Designing an antibody Fv against an alphaproteobacterial HTH protein

The target is a DNA binding HTH domain-containing protein from Alphaproteobacteria: MPEQQALTPSNTGLPPSSATSQTVEALRRILVGHTIADVERHLILDTLTYCLGNRTHAARILGISIRTLRNKLNEYMEAGFPVPEPGQKPALAA

The starting Fv, with its heavy chain (HC) and light chain (LC) each numbered sequentially, is: VH: QVQLVQSGAEVKKPGASVKVSCKASGYTFTQYSIHWVRQAPGQGLEWMGYISPKNGYTKYNEKFKGKATMTSDTSASTAYMELSSLRSDDTAVYYCARLWFMTDETEAYWGQGTTVTVSS VL: DIVMTQSPSTLSASVGDRVTITCKASQSIEDELAWYQQKPGKAPKLLISDASTLLSGVPSRFSGSGSGTEFTLTISSLQPDDFATYFCQQYYRTPWTFGQGTKLEIK

The two are predicted to dock like this:
Amino acid sequence: MPEQQALTPSNTGLPPSSATSQTVEALRRILVGHTIADVERHLILDTLTYCLGNRTHAARILGISIRTLRNKLNEYMEAGFPVPEPGQKPALAA
Amino acid sequence: QVQLVQSGAEVKKPGASVKVSCKASGYTFTQYSIHWVRQAPGQGLEWMGYISPKNGYTKYNEKFKGKATMTSDTSASTAYMELSSLRSDDTAVYYCARLWFMTDETEAYWGQGTTVTVSS
Amino acid sequence: DIVMTQSPSTLSASVGDRVTITCKASQSIEDELAWYQQKPGKAPKLLISDASTLLSGVPSRFSGSGSGTEFTLTISSLQPDDFATYFCQQYYRTPWTFGQGTKLEIK
Repeated sequence: MPEQQALTPSNTGLPPSSATSQTVEALRRILVGHTIADVERHLILDTLTYCLGNRTHAARILGISIRTLRNKLNEYMEAGFPVPEPGQKPALAA
Repeated sequence: QVQLVQSGAEVKKPGASVKVSCKASGYTFTQYSIHWVRQAPGQGLEWMGYISPKNGYTKYNEKFKGKATMTSDTSASTAYMELSSLRSDDTAVYYCARLWFMTDETEAYWGQGTTVTVSS
Repeated sequence: DIVMTQSPSTLSASVGDRVTITCKASQSIEDELAWYQQKPGKAPKLLISDASTLLSGVPSRFSGSGSGTEFTLTISSLQPDDFATYFCQQYYRTPWTFGQGTKLEIK
């Protein structure tokens, strides 16, 4: 189904052929009012959780160097934010 | 110029508790975590955990949960570690440290250590 | 927990010797490894981070190498000030763990 992923906000002006474009536009609008630092931190930590703590993989997904990623994570730790750790399985599951 | 100055040596009996202090100077106390590391006589080093003074977040080595309690007082630029229900195998030197492992900016500052002796 | 195993436990050497101390991790820690020097009655002093990066003020005769699970500390020409105990430490994952130490003694 080419374009059905219509974005939920009532004010979306969606291109007919791209659900990814519609999704990105909606996400950008939700971010208005948040600081870049807060958005960056949540994105980095969520990506690292997705990667099960694998920093090399997370850095590749985020499009930043491993050096930059390690430095950001250290800043978050020093500021008292929990940081997902490498090599640990998710706390759930089987 | 960064300094971590710890409280003096303690001699305790089994079952007692002790609170070690670590006063920081030469930097903004809330910008960096304080780690605690112990060293039993003639032995290696064991990481016990850290506290972030900015919001009081703590992370403990599981081995020391229930034994150690880490706190801080930002108005005094001082971190504390309390050890409860002391046993003879808690005899060690306890260090506080500011450990910052960042590419191109790695720094380590250690307190002088506090000897805690637990004897019956 | 990631177990760090050092070898040898004790090393006897003379001033001017080249010595190598090894540290093995029970699983990959990439390059997140530090080396410390500790003299009796003193706090550890950090020498090397990221497996191979010398801290400022550390003499260039110290060098580190390795990645993954095997790491080495090399002192290219021992000086009297170098007789001490050396520890490796991983900071890849909590709990951070140290090797058991290598005591470097004068022969």

Every structure and outcome here is a computed view of the interface, and none is a laboratory measurement.

Problem: The first mutant makes HC N55T, HC L99I and LC D31L in the starting Fv, our parent sequence. HC Asn55 rests on target Gly80 and hydrogen-bonds to its backbone, HC Leu99 grazes target Glu78, and LC Asp31 forms a salt bridge with target Arg70. Do these edits reduce predicted affinity?

Solution: Yes, they are predicted to reduce it, so the parent sequence stays. The mutant cannot be placed reliably on the target. Losing the charge that pairs with Arg70 may contribute, but the three effects cannot be separated.

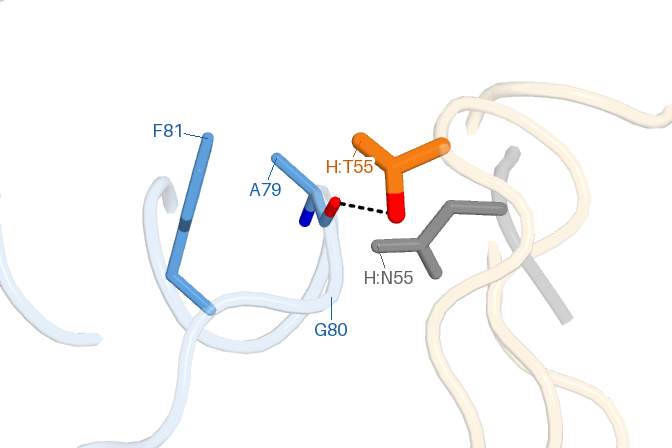
HC N55T is shown near target Ala79, Gly80 and Phe81, with the old side chain gray, the new one orange and target residues blue. The close-ups each come from a single predicted structure, whose polar contacts are dashed; the description keeps to bonds found in a majority of the models.

Problem: HC Ser33 hydrogen-bonds through its backbone to target Glu78, while HC Asn55 holds target Gly80. How does HC S33Y with HC N55L look for binding?

Solution: Poor; predicted binding deteriorates sharply, and the pair is dropped. No dependable complex emerges. Tyrosine may crowd Glu78, and a leucine side chain cannot supply asparagine's hydrogen bond.

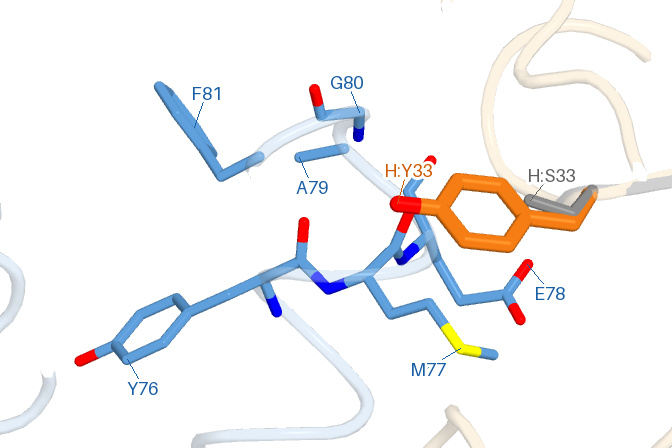
HC S33Y is overlaid on the parent's pose beside target Tyr76 through Phe81.

Problem: HC Gln31 only brushes target Glu78, whereas HC Tyr50 lies against target Met77. True or false: HC Q31R with HC Y50D would cost the binder some predicted binding.

Solution: True, much of it is lost, and neither edit is kept. The binding geometry is uncertain, but a small, charged aspartate seems a poor substitute for a ring beside hydrophobic methionine.

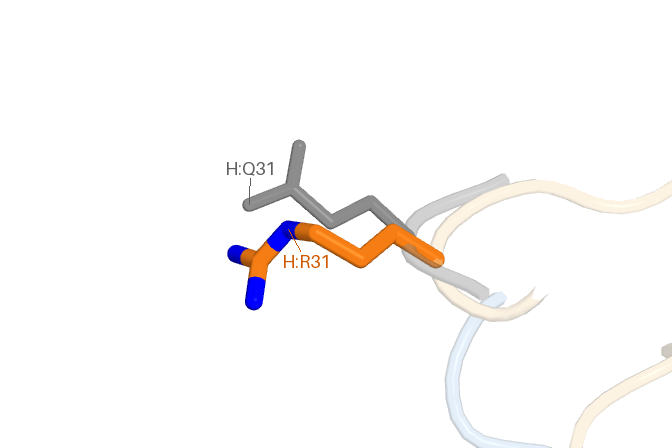
HC Q31R is shown, with no target residue close enough to draw.

Problem: This mutant pairs HC S33Y with LC E30Y. The HC Ser33 backbone bonds to target Glu78, and LC Glu30 makes a salt bridge to target Arg70. Does the pair reduce modelled affinity?

Solution: Yes, modelled affinity falls steeply, and the parent sequence stands. Without a trustworthy structure, both added bulk near Glu78 and lost charge near Arg70 remain possible causes.

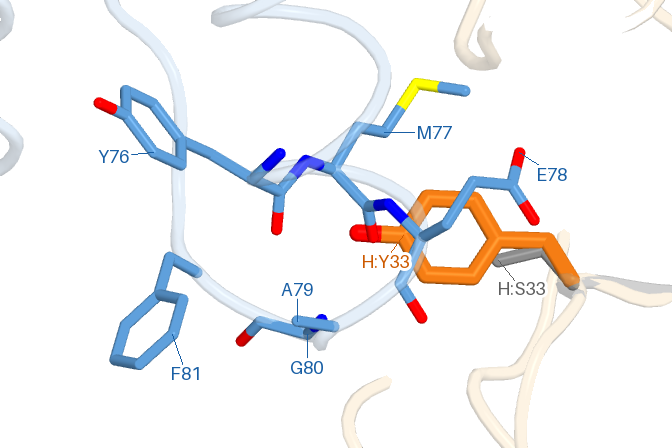
HC S33Y is laid onto the parent's pose, with target Tyr76 through Phe81 drawn.

Problem: HC S33D alone replaces the serine whose backbone bonds to target Glu78. How does it look for binding?

Solution: Poor; predicted binding is far weaker, and serine stays. The complex is not confidently modelled, but aspartate would put a negative charge beside Glu78, making repulsion a likely reason.

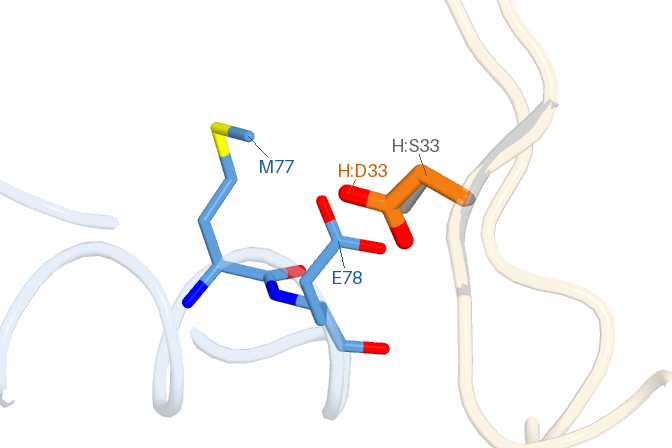
HC S33D is superimposed on the parent's pose near target Met77 and Glu78.

Problem: HC Lys54 leans on target Ala79. HC Thr103 touches target Arg67 and bonds through its own backbone to target Asn71. True or false: HC K54I with HC T103N would cost some predicted binding.

Solution: True, binding is predicted to weaken, and both edits are set aside. The mutant has no reliable placement, so contacts cannot explain the loss.

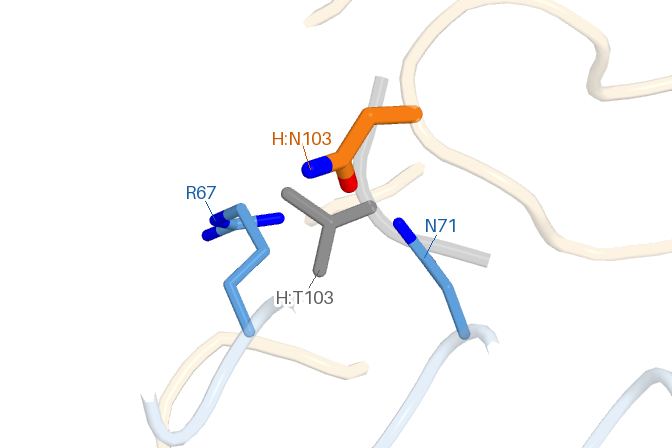
HC T103N appears with target Arg67 and Asn71.

Problem: HC N55V changes only the asparagine that sits against target Gly80 and bonds to its backbone. Does it reduce predicted affinity?

Solution: Yes, the predicted drop is large, and asparagine is retained. No convincing bound arrangement appears. Glycine offers mainly backbone to a partner, and valine's branched, nonpolar side chain probably suits that surface much less well than an amide does.

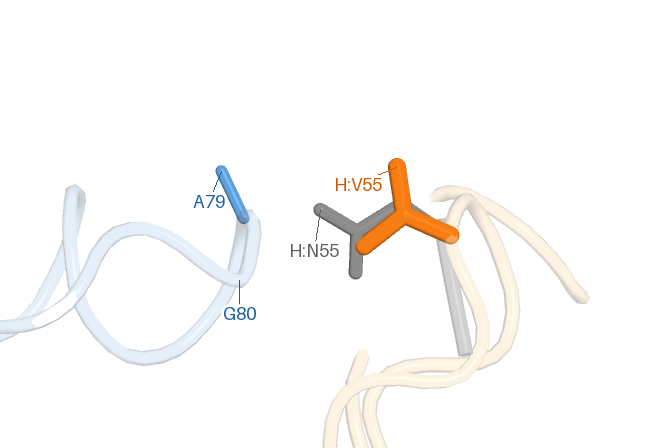
HC N55V is drawn beside target Ala79 and Gly80.

Problem: HC S33A removes the hydroxyl from the serine whose backbone bonds to target Glu78. How does this edit look for binding?

Solution: Promising: predicted binding improves, and this mutant becomes the parent sequence. HC Ala33 keeps the backbone bond and now nestles against Glu78, which also gains a hydrogen bond from HC His35. A methyl group may let the glutamate settle where tyrosine would crowd it and aspartate repel it.

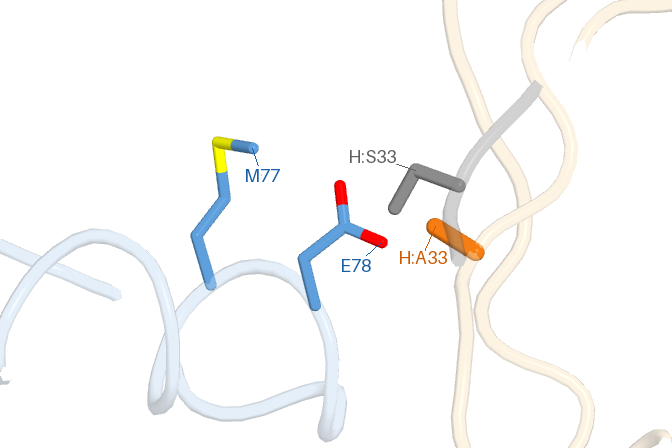
HC S33A is shown with target Met77 and Glu78.

Problem: HC Ser52 hydrogen-bonds to the target backbone at Glu78, Ala79 and Gly80, and LC Arg93 lies along target Glu85. True or false: HC S52F with LC R93F would cost some predicted binding.

Solution: True, and the predicted loss is large, so neither is adopted. The fit is unresolved. A phenyl ring may be too big for serine's place against the backbone, though the LC edit could also matter.

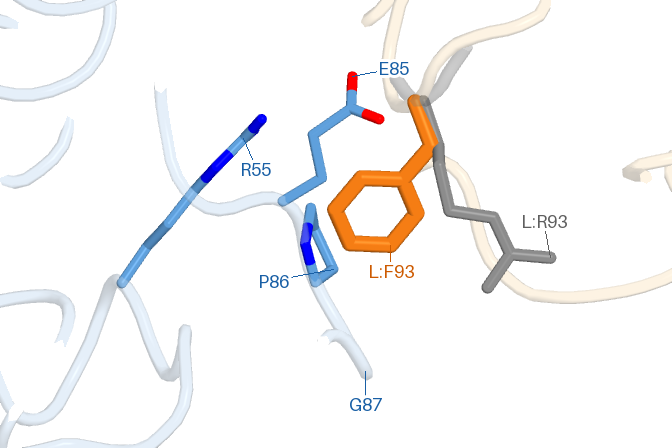
LC R93F is overlaid on the parent's pose near target Arg55, Glu85, Pro86 and Gly87.

Problem: LC Tyr92 contacts target Pro86, and LC Arg93 contacts target Glu85. Do LC Y92F and LC R93K together reduce predicted affinity?

Solution: No, they are predicted to raise it, and both join HC S33A in the parent sequence. LC Phe92 stays on Pro86, and LC Lys93 now rests there too. These conservative changes may fit the target loop better, but neither can take the credit alone.

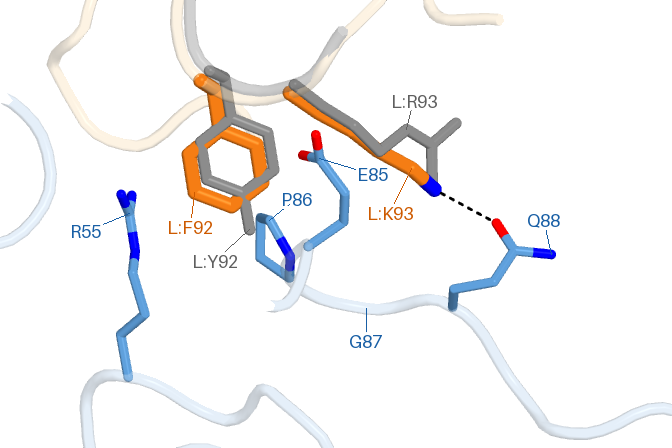
LC Y92F and LC R93K appear with target Arg55 and Glu85 through Gln88.

Problem: HC Asn55 bonds to target Gly80, HC Leu99 skims target Glu78, and LC Phe92 meets target Pro86. How do HC N55P, HC L99W and LC F92Y look for binding?

Solution: Poor; computed binding deteriorates greatly, with no credible complex, and the mutant is discarded. Proline removes the amide and constrains the loop, while tryptophan adds bulk near Glu78. Either could be responsible.

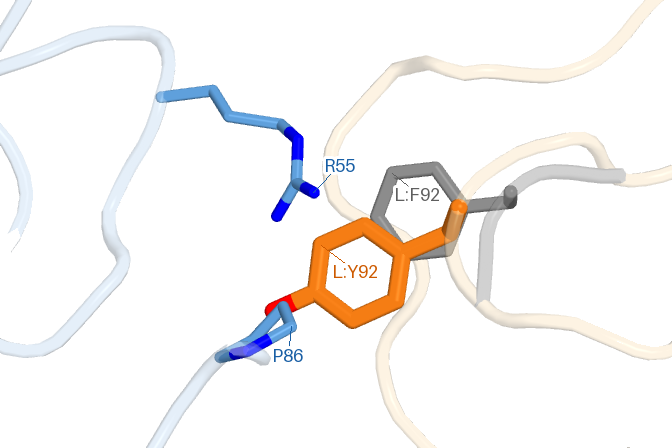
LC F92Y is shown beside target Arg55 and Pro86.

Problem: HC Ser52 hydrogen-bonds to the backbone of target Glu78 and Gly80. True or false: HC S52A would cost some predicted binding.

Solution: False; predicted binding is retained at about the same level, and the parent sequence is unchanged. HC Ala52 makes only glancing contact with target Met77 through Gly80. Small size may matter more here than the hydrogen bonds, which perhaps only repay the cost of displacing water.

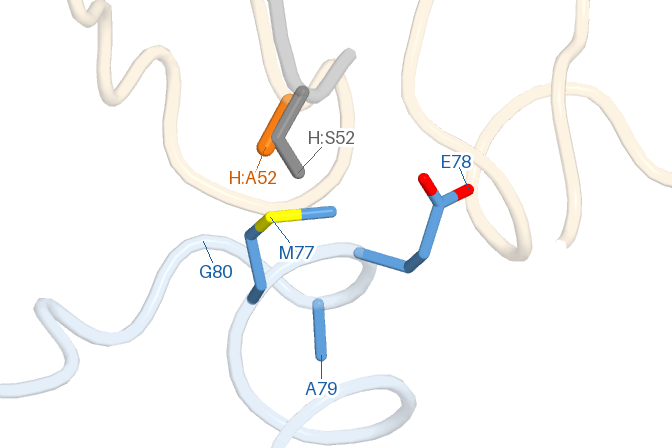
HC S52A is drawn with target Met77, Glu78, Ala79 and Gly80.

Problem: HC Ser52 bonds to target Glu78 and Gly80, HC Lys54 touches target Ala79, and HC Met102 lies across target Asn71 and Glu75. Do HC S52R, HC K54R and HC M102K reduce expected affinity?

Solution: Yes, expected affinity drops a long way, and none is carried forward. No firm placement results. Positive charges might seem suited to the target's glutamates, but arginine at HC 52 may, like phenylalanine, simply lack room.

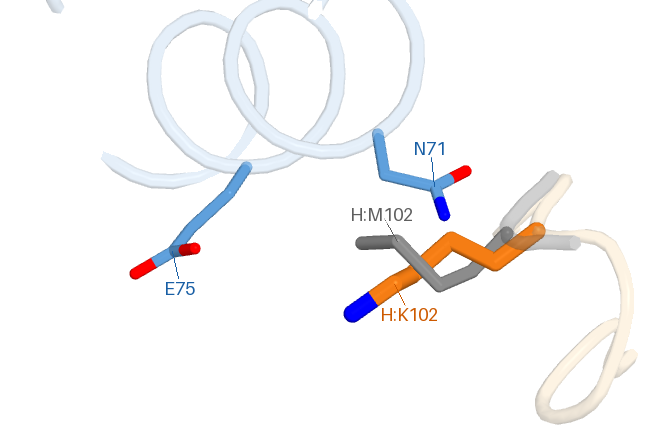
HC M102K is laid onto the parent's pose beside target Asn71 and Glu75.

Problem: HC Ser52 bonds to the target backbone, HC Trp100 covers target Glu75 and Glu78, and LC Phe92 rests on target Pro86. How do HC S52A, HC W100T and LC F92Y look for binding?

Solution: Promising: modelled binding improves, and all three enter the parent sequence. HC Thr100 touches and hydrogen-bonds to Glu78, and HC Tyr32 now presses on that glutamate too. HC Ala52 makes only light contact, LC Tyr92 reaches target Arg55 as well as Pro86, and LC Trp96 loses contact with target Met77. Since HC S52A alone changes little, the new bond to Glu78 is a plausible explanation, although HC W100T is not tested by itself.

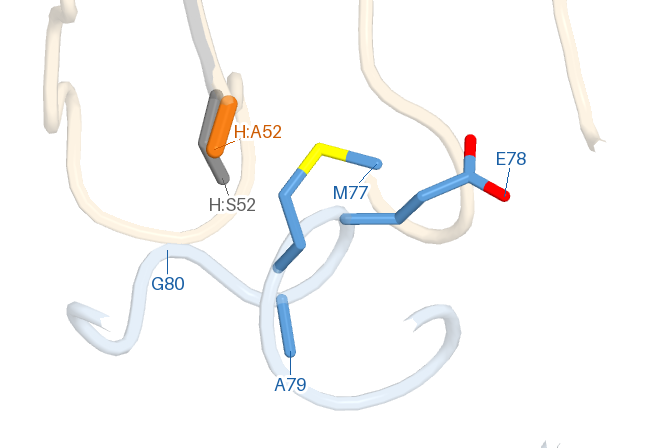
HC S52A appears next to target Met77 through Gly80.

Problem: HC Gln31 is at the very edge of contact with target Glu78. True or false: HC Q31K would cost some predicted binding.

Solution: False; predicted binding holds about level, and the parent sequence stays. HC Lys31 also just grazes Glu78, probably too peripheral for its charge to count.

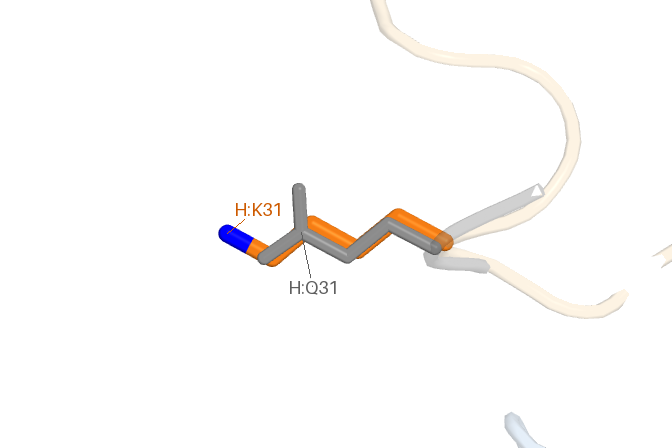
HC Q31K is shown, with no target residue near enough to include.

Problem: HC Thr103 sits against target Arg67, and its backbone bonds to target Asn71. Does HC T103A reduce predicted affinity?

Solution: No, predicted affinity stays about as it is, and the edit is not kept. Alanine preserves both contacts, suggesting that threonine's hydroxyl is dispensable. Elsewhere, target Arg55 gains a hydrogen bond to the LC Tyr92 backbone and loses a salt bridge with LC Glu30.

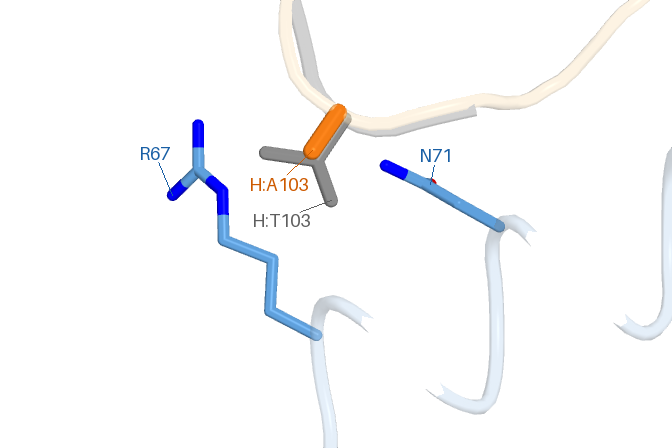
HC T103A is drawn beside target Arg67 and Asn71.

Problem: HC Tyr32 touches target Glu78, LC Leu55 has no consistent target contact, and LC Tyr92 meets target Arg55 and Pro86. How do HC Y32K, LC L55Q and LC Y92F look for binding?

Solution: Unremarkable, with predicted binding essentially unchanged, so the parent sequence stands. HC Lys32 stays against Glu78 and adds a salt bridge, while LC Gln55 remains uninvolved. LC Phe92 keeps only Pro86, and LC Glu30 loses its bridge to target Arg55. The gains and losses may cancel.

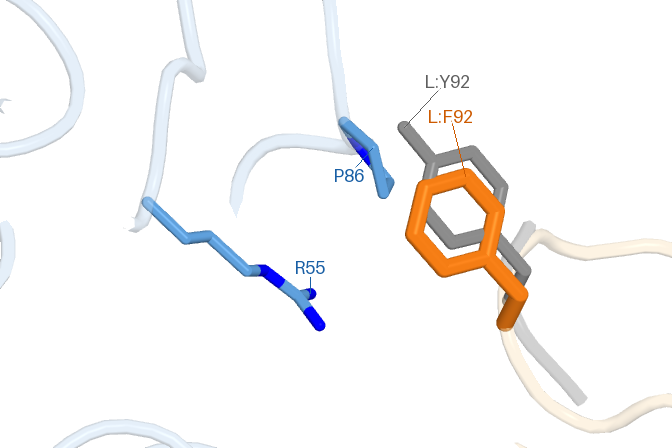
LC Y92F appears with target Arg55 and Pro86.

Problem: HC Tyr50 lies against target Met77. True or false: HC Y50F would cost some predicted binding.

Solution: False; binding is predicted to be about the same, and tyrosine stays. HC Phe50 still meets Met77, although target Arg55 loses its contacts with LC Glu30 and LC Tyr92. The ring seems to matter more than the hydroxyl, which also fits the poor showing of the mutant containing HC Y50D.

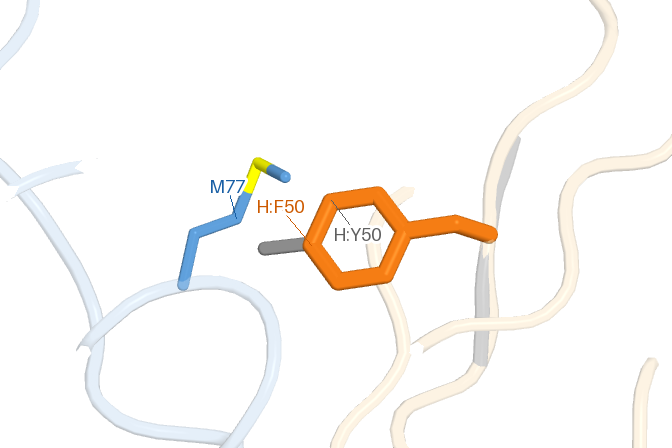
HC Y50F is shown against target Met77.

The best design overall carries HC S33A, HC S52A, HC W100T and LC R93K. Its interface is confidently modelled, and it is predicted to bind far better than the start: VH: QVQLVQSGAEVKKPGASVKVSCKASGYTFTQYAIHWVRQAPGQGLEWMGYIAPKNGYTKYNEKFKGKATMTSDTSASTAYMELSSLRSDDTAVYYCARLTFMTDETEAYWGQGTTVTVSS VL: DIVMTQSPSTLSASVGDRVTITCKASQSIEDELAWYQQKPGKAPKLLISDASTLLSGVPSRFSGSGSGTEFTLTISSLQPDDFATYFCQQYYKTPWTFGQGTKLEIK

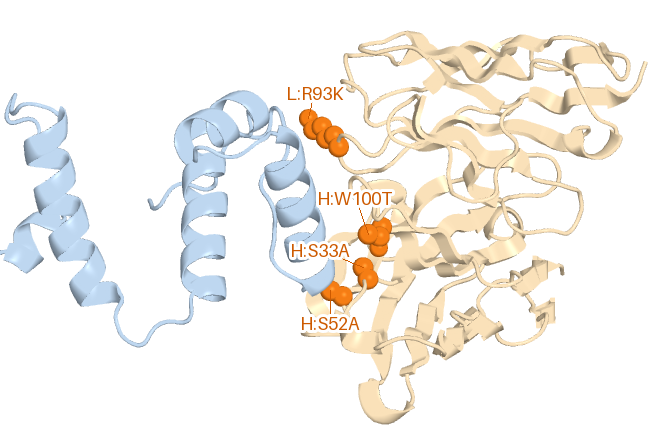
The whole final complex has the target in pale blue, the binder in pale orange and the side chains that differ from the start as orange spheres.

The predictions favor a close fit around target Glu78, with alanine at HC 33 and, in the best combination, a hydrogen-bonding threonine at HC 100. They also favor an aromatic ring at HC 50 for target Met77, serine or alanine at HC 52, and asparagine at HC 55 for the backbone of target Gly80. HC 101 and 103 use their backbones to hold target Asn74 and Asn71, and either threonine or alanine serves at HC 103.

The favored design also keeps acidic residues at LC 30 to 32 facing target Arg70, with two of them reaching target Arg55. An aromatic ring at LC 92 rests on target Pro86, while LC Lys93, LC Thr94 and HC Lys59 engage target Glu85.

The predictions argue most directly against aspartate at HC 33 and valine at HC 55. On the less certain evidence of combined edits, they also discourage bulk at HC 33 or 52, other replacements for HC Asn55, an acid at HC 50, and removing the LC charges that face target Arg70.